# Tuning an antibody against the toxin RelE

The starting design is an antibody Fv, made of heavy-chain (HC) and light-chain (LC) variable domains, modelled against the bacterial addiction module toxin RelE.

Target sequence: MYSVLYTREAKESIGRLSLKKKRQIKAAVERIACNPAIGKYLTGDLKGLLSYRSGDYRIIYRIYHKEITVIIVTVAHRKDVYK

Starting design: VH: EVQLQQSGPELVKPGASVKMSCKASGYSFTFYSMHWVKQKPGQGLEWIGYIVAENGDTKYNEKFKGKATLTSDKSSSTAYMELSSLASEDSAVYYCARLDKLKGRFYWGQGTLVTVSA VL: NIMMTQSPSSLAVSAGEKVTMSCKSSQSLLDDDDDDDYFAWYQQKPGQSPKLLIYWGDTRHSGVPDRFTGSGSGTDFTLTISSVQAEDLAVYYCHQFKNTLTFGGGTKLEIK

A model of the two together, with the target as the first chain:
């Protein structure tokens, strides 16, 4: 089980979500913490980051294997949406 | 909100070097790359390269290898580009740009004008 | 390297006319997992920084007028302006952000 840390950006992005979406994202983060390899490695200028899809959202994270830690960098919806 | 504030215009002599800055705010600078783009007056956009702030990894357009050097400072959230051996063809506006690839949002600095003049 | 080819390089039309411009990439910009095209259209008015018009190939950025429409997928993309206005005088650039950042050569739009 990897420890999970959040950037300020990630906390703010999650904080704007409805309770239902917060629960969905938290469940996805727990899956990542149990097995960080379930995401896809990004390429190019995002090399070193991983992406895990939860519905219309992507959870972007980095694995620090020596520290047994995952940092959640951001949670993104792909498009502009009205709240 | 994401903001990219670039350093002011530079007037330099041929053969000199110039180092410009791009100060970022409003996002997790450490985990993302900063891209640099050149635009000569009345011409198109040319990608120079990027730097990843966390580890200093760079990738350059082959055309700009040896011309441009990209660095960054995580503690100040600032990316730098140094142009060496300046010549008249280096006179241009240079932009920094942050790509939020996952949200499809793009943020441009205001540009730094470099003028190479004898 | 992903090459971006824009056409035409320039065109001139009267206000109210329909304009279509094209951009082709040397590789597919479509992401296999989410069916999104890592492709955008920018507008650059004289003396200004580039501004985002269309992202994900066909999604209009907030505040962009309805007359701007992005279409296409994979390697072939089109920007259409249904009724050109005087303020649309600009150079339009396509670009990809799937791998690094490359731009088309631009299409200069002039209003007669």
């Amino acid at each position: 089980m990897y420890s999970v840390l959040y950037t300020r950006e990630a906390k703010e992005s999650i904080g704007r979500l409805s309770l239902k979406k917060k629960r969905q994202i938290k469940a996805a983060v727990e899956r990542i913490a149990c097995n960080p390899a379930i995401g896809k490695y990004l390429t190019g200028d995002l090399k070193g980051l991983l992406s895990y899809r939860s519905g219309d959202y992507r959870i972007i994270y980095r694995i620090y294997h020596k520290e047994i830690t995952v940092i959640i960098v951001t949670v993104a919806h792909r498009k502009d949406v009205y709240k | 909100e994401v903001q990219l504030q670039q350093s002011g215009p530079e007037l330099v002599k041929p053969g000199a070097s110039v180092k410009m800055s791009c100060k970022a705010s409003g996002y997790s600078f450490t985990f993302y790359s900063m891209h640099w783009v050149k635009q000569k007056p009345g011409q198109g956009l040319e990608w120079i390269g990027y730097i990843v702030a966390e580890n200093g990894d760079t990738k350059y357009n082959e055309k700009f290898k040896g011309k441009a050097t990209l660095t960054s400072d995580k503690s100040s959230s600032t990316a730098y580009m140094e142009l060496s051996s300046l010549a008249s063809e280096d006179s241009a506006v240079y932009y920094c740009a942050r790509l939020d690839k996952l949200k499809g949002r793009f943020y441009w600095g205001q540009g730094t004008l470099v003028t190479v003049s004898a | 390297n992903i090459m971006m080819t824009q056409s035409p390089s320039s065109l001139a039309v009267s206000a109210g006319e329909k304009v279509t411009m094209s951009c082709k990439s040397s590789q597919s910009l479509l992401d296999d997992d989410d069916d999104d095209d890592y492709f955008a259209w920018y507008q650059q008015k004289p003396g200004q920084s580039p501004k985002l018009l269309i992202y994900w190939g066909d999604t209009r950025h907030s505040g962009v007028p309805d007359r701007f429409t992005g279409s296409g997928s994979g390697t072939d993309f089109t920007l259409t302006i249904s009724s050109v206005q005087a303020e649309d005088l600009a150079v339009y650039y396509c670009h990809q952000f799937k791998n690094t950042l490359t731009f088309g050569g631009g299409t200069k739009l002039e209003i007669k």

All structures and binding effects here are inferred by computation, not observed in experiments. Numbering runs sequentially along each chain. Antibody residues carry HC or LC, and unprefixed residues belong to the target.

In CDR-H1, HC F31 and HC Y32 cover a largely hydrophobic patch formed by T7, L46, I71 and V73, while HC S28 hydrogen-bonds to E9. HC S33, HC H35 and HC Y50 surround the target loop residue D45, HC E54 pairs with R62, and HC L102 rests on I60 and A76. Aspartates in CDR-L1 form salt bridges with K40, R58 and R78.

Each step mutates the incumbent, the best design so far, and is judged against it.

## Step 1: HC Y32E

What happens when glutamate replaces this CDR-H1 tyrosine?

Prediction: The variant is predicted to bind much more weakly and is discarded. The tyrosine lies against L46 and V73, whereas the mutant cannot be placed reliably on the target. A likely reason is that a charged carboxylate is costly to bury where an aromatic ring covers hydrophobic side chains.

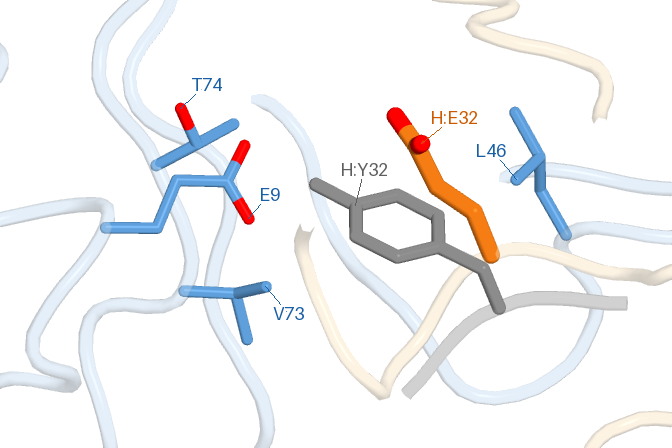
HC Y32E is laid onto the earlier pose near E9, L46, V73 and T74, with the old side chain gray, the new one orange and target residues blue. These views use one predicted model apiece and draw its polar contacts as dashes; the text goes by what most predictions agree on, which may be fewer bonds.

## Step 2: HC V52K

How does lysine compare with valine at this CDR-H2 position?

Prediction: Predicted affinity is essentially unchanged, so the incumbent stays. Valine only grazes D45, while lysine hydrogen-bonds to the K47 backbone. The cost of ordering and partly desolvating a long, charged side chain may cancel that gain.

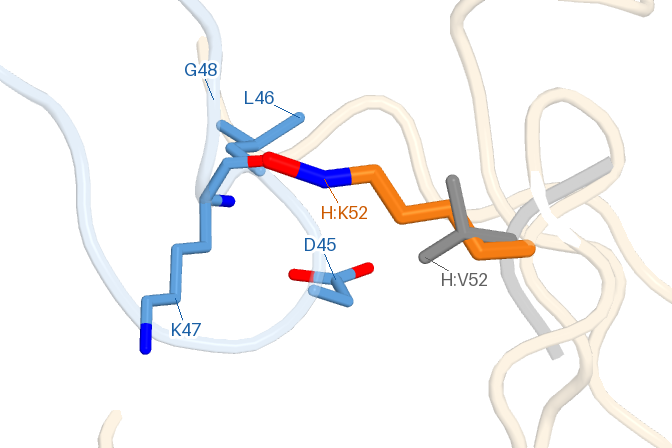
HC V52K is shown beside target D45, L46, K47 and G48.

## Step 3: HC L102I

What follows from swapping this CDR-H3 leucine for its isomer?

Prediction: The modelled interaction gets stronger, and HC L102I is carried forward. Isoleucine keeps leucine's contacts with I60 and A76 and also reaches R58, while neighbouring HC K103 gains a hydrogen bond to the H77 backbone. Branching closer to the main chain may fit these target strands better.

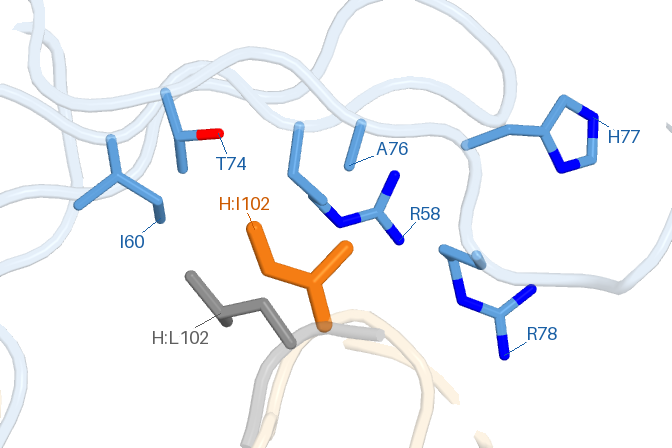
HC L102I appears with target R58, I60, T74, A76, H77 and R78.

## Step 4: HC Y32L + HC S33D + LC D34E

How does the design respond to these mutations in CDR-H1 and CDR-L1?

Prediction: Predicted affinity falls sharply, and none is kept. In the incumbent, HC Y32 covers L46 and V73, HC S33 hydrogen-bonds to D45, and LC D34 pairs with R58. The variant has no dependable pose to compare. Losing the ring and placing an acid beside D45 are plausible causes, but their effects cannot be separated.

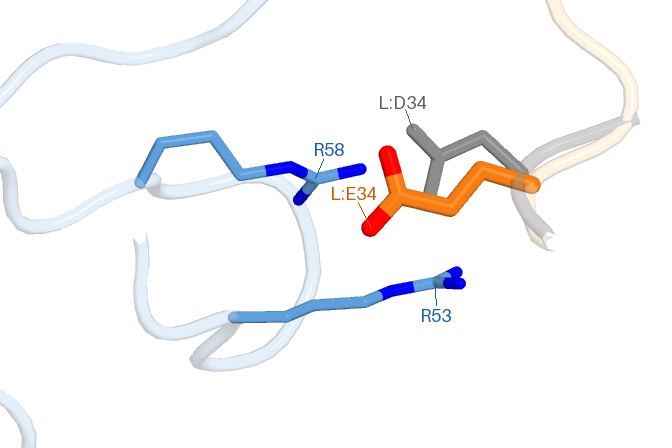
LC D34E is laid onto the earlier pose near target R53 and R58.

## Step 5: HC V52N + LC D36N + LC N99D

What is the joint effect of these polar substitutions in CDR-H2, CDR-L1 and CDR-L3?

Prediction: This variant is predicted to bind more tightly and becomes the incumbent. HC N52 hydrogen-bonds to the K47 backbone, which valine's side chain cannot do. LC N36 gives up a salt bridge with R78 and leans on K79, while LC position 99 has no lasting contact before or after.

The pose also shifts: HC Y32 replaces HC S28 in bonding to E9, HC S33 switches to the D45 backbone, and HC Y50 bonds to the G44 backbone. No single mutation can take the credit, especially as a bond to K47 brings no net gain in step 2.

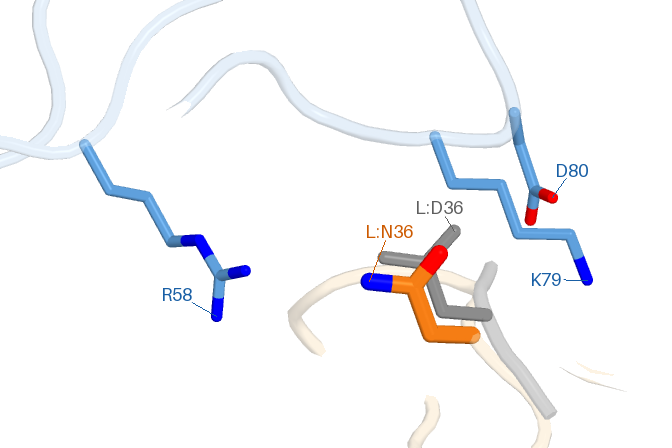
LC D36N is shown near target R58, K79 and D80, with the old binder laid onto the new pose.

## Step 6: HC I102V

What does trimming one carbon from this CDR-H3 side chain do?

Prediction: The modelled interaction gets weaker, so isoleucine stays. Valine retains the I60 contact and the main-chain hydrogen bond to R58 but no longer reaches L46. Taken with step 3, this suggests that the site rewards isoleucine's length as well as its branching.

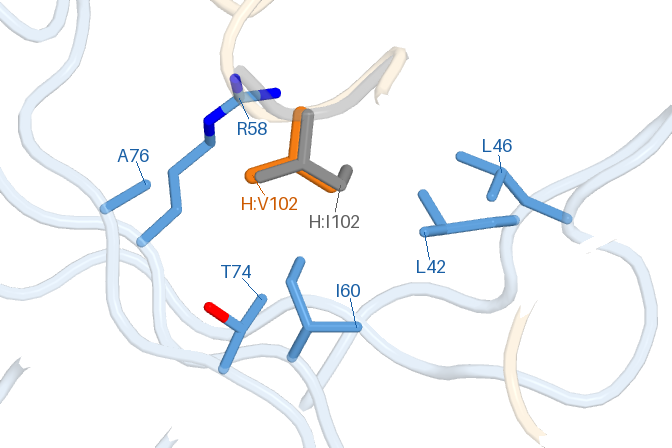
HC I102V sits among target L42, L46, R58, I60, T74 and A76.

## Step 7: HC G26D

How does aspartate fare in place of this CDR-H1 glycine?

Prediction: Predicted affinity falls, and glycine is retained. Neither residue makes steady contact with the target, so direct contacts do not explain the result. Glycine may allow a loop conformation that aspartate disfavors.

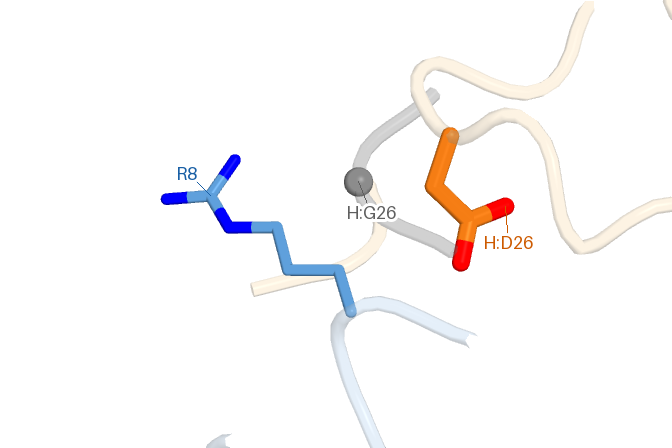
HC G26D is drawn with target R8.

## Step 8: HC L99F + HC K103H + LC Y38L

What comes of pairing two CDR-H3 mutations with one in CDR-L1?

Prediction: The combination is predicted to bind far more weakly and is dropped. HC K103 forms a salt bridge with E9 and hydrogen bonds to S13 and T74; histidine keeps contact with T74 and A76 but loses E9 and S13. HC position 99 only skims D45 with either residue, and LC Y38L removes a marginal contact with R58. This step alone cannot assign the blame.

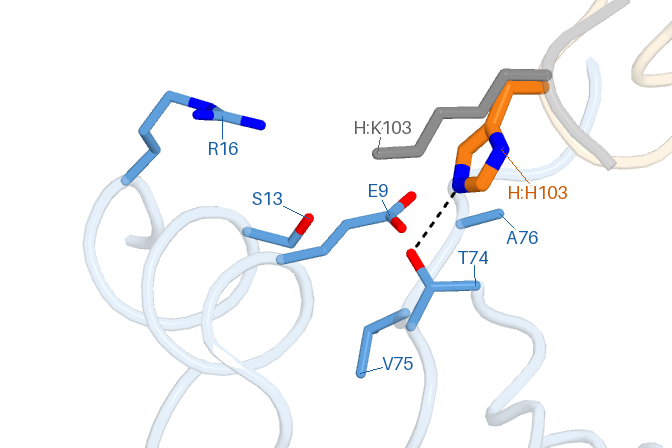
HC K103H is shown with target E9, S13, R16, T74, V75 and A76.

## Step 9: LC Y38L

What does that CDR-L1 mutation do by itself?

Prediction: The modelled interaction holds about level, and the incumbent stands. Tyrosine's faint contact with R58 disappears, while LC D31 gains a salt bridge to that arginine. The loss in step 8 therefore probably involves the HC mutations.

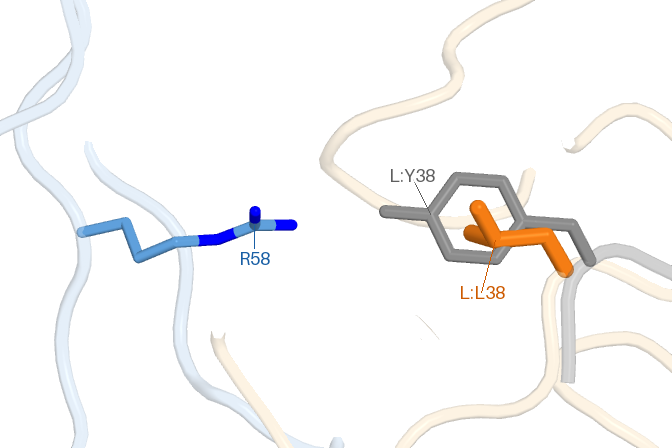
LC Y38L appears beside target R58.

## Step 10: HC S33M

How does methionine perform in place of this CDR-H1 serine?

Prediction: The mutant is predicted to bind more weakly, so serine remains. Methionine still touches D45 but lacks serine's hydrogen bond to its backbone. HC Y50 and HC N52 also lose their bonds to this loop's backbone, suggesting that the extra bulk disturbs a close polar fit.

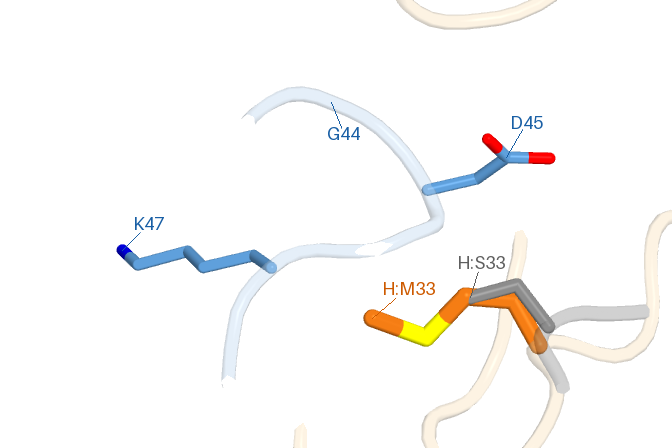
HC S33M is shown against target G44, D45 and K47.

## Step 11: HC H35F + HC I102S + LC N36L

What happens when CDR-H1 and CDR-L1 gain hydrophobic residues while CDR-H3 gains a polar one?

Prediction: Predicted affinity falls steeply, leaving the incumbent in place. HC F35 touches D45 without histidine's hydrogen bond. HC S102 keeps I60 but loses L46 and the bond to R58, and LC position 36 moves from K79 to R78. The lost L46 contact echoes step 6, although any of these mutations could contribute.

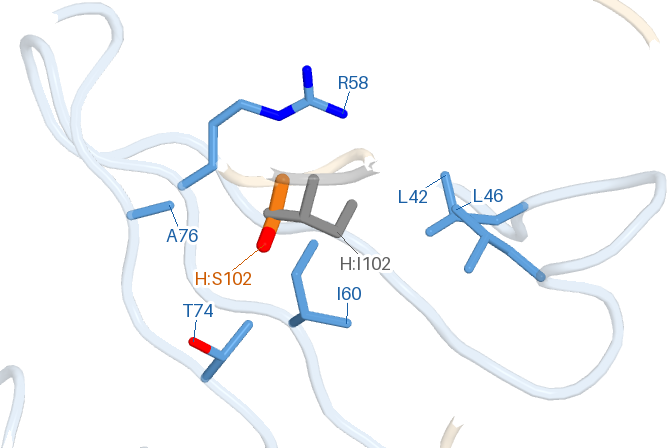
HC I102S is drawn among target L42, L46, R58, I60, T74 and A76.

## Step 12: HC Y50L + LC D33E + LC D35K

What results from replacing a CDR-H2 tyrosine and two CDR-L1 aspartates?

Prediction: The modelled interaction gets much weaker, and the set is rejected. In the incumbent, HC Y50 hydrogen-bonds to the G44 and D45 backbone, LC D33 pairs with K40, and LC D35 pairs with R78. The variant's placement is too uncertain to read contacts from. Leucine's lack of a hydroxyl and repulsion between lysine and R78 are possible causes.

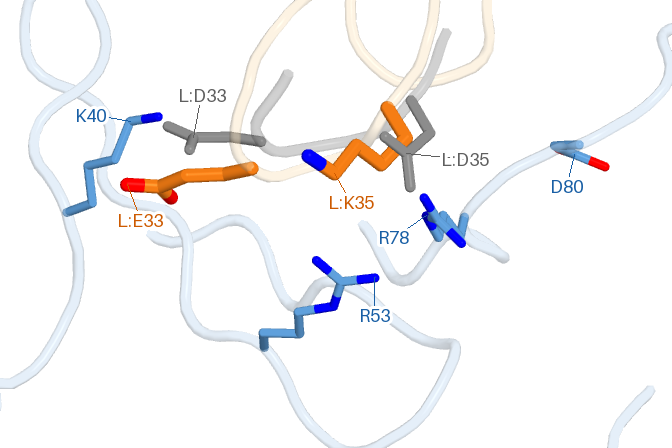
LC D33E and LC D35K appear with target K40, R53, R78 and D80.

## Step 13: HC F31Y

What is the effect of adding a hydroxyl to this CDR-H1 ring?

Prediction: Predicted affinity falls, so phenylalanine stays. Both rings lie against T7, R62, I71 and V73, leaving no clear explanation in their contacts. The hydroxyl may be costly to desolvate on this largely nonpolar patch.

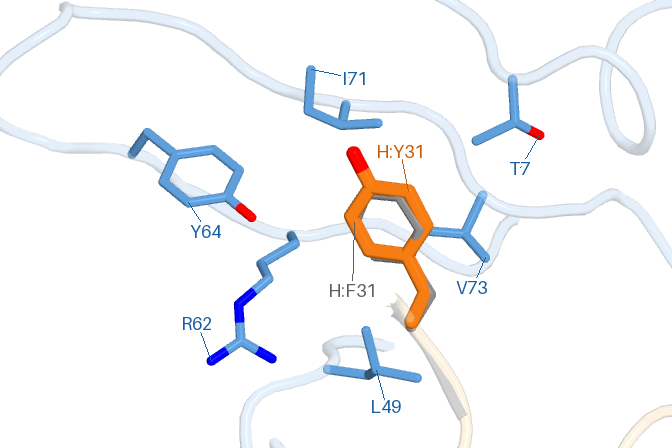
HC F31Y is shown with target T7, L49, R62, Y64, I71 and V73.

## Step 14: HC E54L

How does leucine compare with glutamate at this CDR-H2 position?

Prediction: Predicted affinity rises, and HC E54L joins the incumbent. Leucine gives up the salt bridge to R62 but still rests against it, adding contacts with G48 and L49. HC Y32 also settles onto L46 and L49, and HC S28 takes back the bond to E9. Burying nonpolar surface seems to be worth more here than the charge pair.

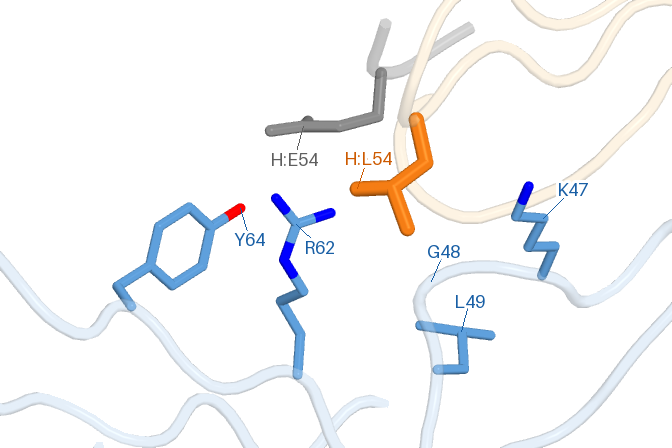
HC E54L sits near target K47, G48, L49, R62 and Y64.

## Step 15: HC S28T

What does an extra methyl group do at this CDR-H1 serine?

Prediction: The variant is predicted to bind much more weakly and is set aside. Serine hydrogen-bonds to E9, whereas threonine merely brushes T7. HC Y32 also loses its hold on L46 and L49, so the branched side chain may displace the surrounding loop.

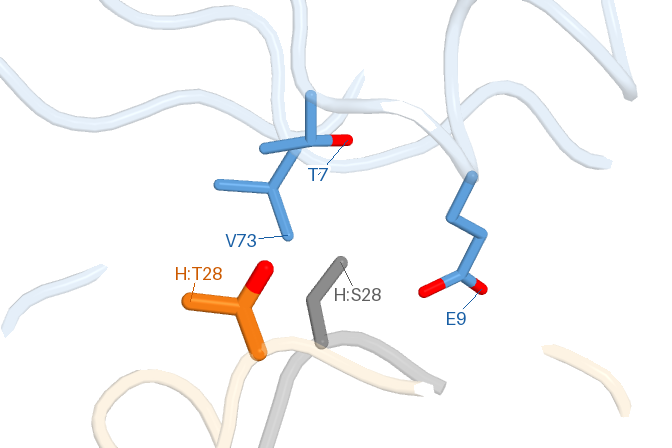
HC S28T is drawn with target T7, E9 and V73.

## Step 16: HC T30E + HC D57E + HC K103H

How does the design fare with one mutation in each HC CDR?

Prediction: The modelled interaction gets stronger, and all three are kept. HC E57 forms a salt bridge with K47, which the shorter aspartate scarcely reaches. HC H103 stays on A76, losing lysine's salt bridge to E9 but also its closeness to the like-charged R16. HC position 30 has no stable contact either way.

The new charge pair and reduced repulsion may both help, but neither is isolated. Since HC K103H is tolerated here, HC L99F becomes a stronger suspect for step 8, though the backgrounds differ.

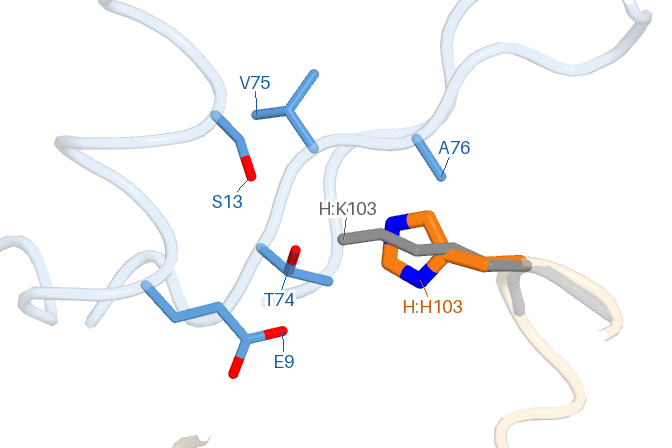
HC K103H appears beside target E9, S13, T74, V75 and A76.

## Step 17: HC Y50R + LC D34Y + LC W56D

What follows from exchanging aromatic and charged residues in CDR-H2, CDR-L1 and CDR-L2?

Prediction: Predicted affinity falls a long way, and the incumbent is unchanged. HC R50 touches G44 and D45 but lacks tyrosine's bond to the G44 backbone. The LC positions, previously marginal, gain contacts: LC Y34 with R58 and R78, and LC D56 through a salt bridge with K79. Meanwhile, HC S28 loses its hydrogen bonding to E9, and acidic HC D100 approaches that glutamate. The HC losses may outweigh the LC gains.

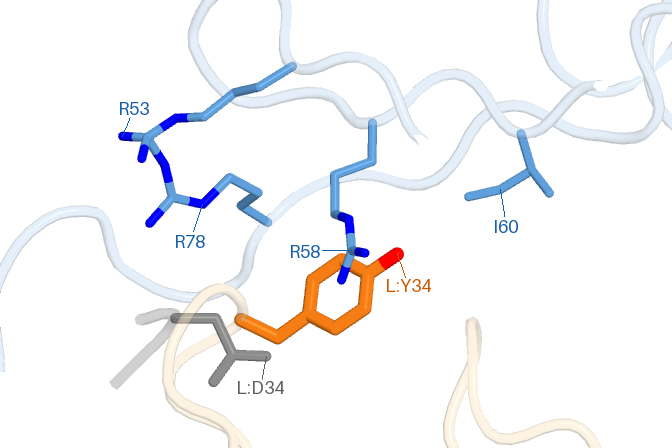
LC D34Y is shown with target R53, R58, I60 and R78.

## The best design

The incumbent from step 16 is the overall best and is predicted to bind far more tightly than the start. It carries HC T30E + HC V52N + HC E54L + HC D57E + HC L102I + HC K103H + LC D36N + LC N99D.

Final design: VH: EVQLQQSGPELVKPGASVKMSCKASGYSFEFYSMHWVKQKPGQGLEWIGYINALNGETKYNEKFKGKATLTSDKSSSTAYMELSSLASEDSAVYYCARLDKIHGRFYWGQGTLVTVSA VL: NIMMTQSPSSLAVSAGEKVTMSCKSSQSLLDDDDDNDYFAWYQQKPGQSPKLLIYWGDTRHSGVPDRFTGSGSGTDFTLTISSVQAEDLAVYYCHQFKDTLTFGGGTKLEIK

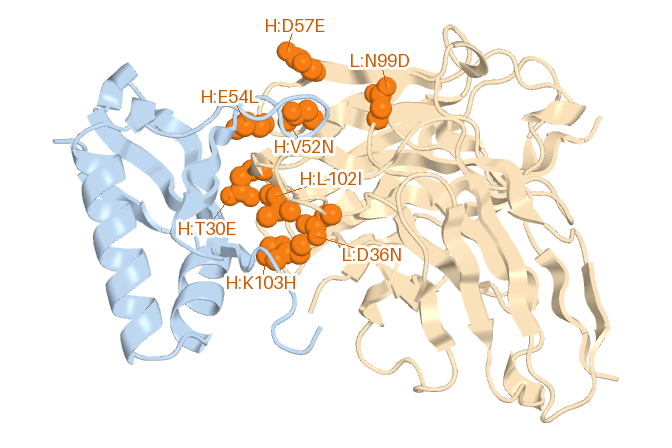
The final complex shows the target in pale blue and the binder in pale orange, with side chains that differ from the start as orange spheres.

## What RelE wants from a binder

The predictions favor closely fitted hydrophobic side chains over the target's strands and nearby L46. HC F31 and HC Y32 cover the patch around L49, I71 and V73, HC L54 lies on G48, L49 and R62, and HC I102 spans L46, I60 and T74.

They also favor polar partners for the loop from G44 to K47, supplied by HC S33, HC H35, HC Y50, HC N52 and HC N55, and a small hydroxyl residue, HC S28, facing E9. Complementary charges complete the interface: HC E57 with K47, HC K101 with D45, LC D33 with K40 and LC D58 with K83.

The predictions argue against an acid at HC position 32, added bulk at HC positions 28 and 33, a hydroxyl on HC F31, a shorter side chain at HC position 102, and aspartate in place of HC G26. Replacing HC H35 or HC Y50 also looks risky, although that evidence comes only from combined mutations.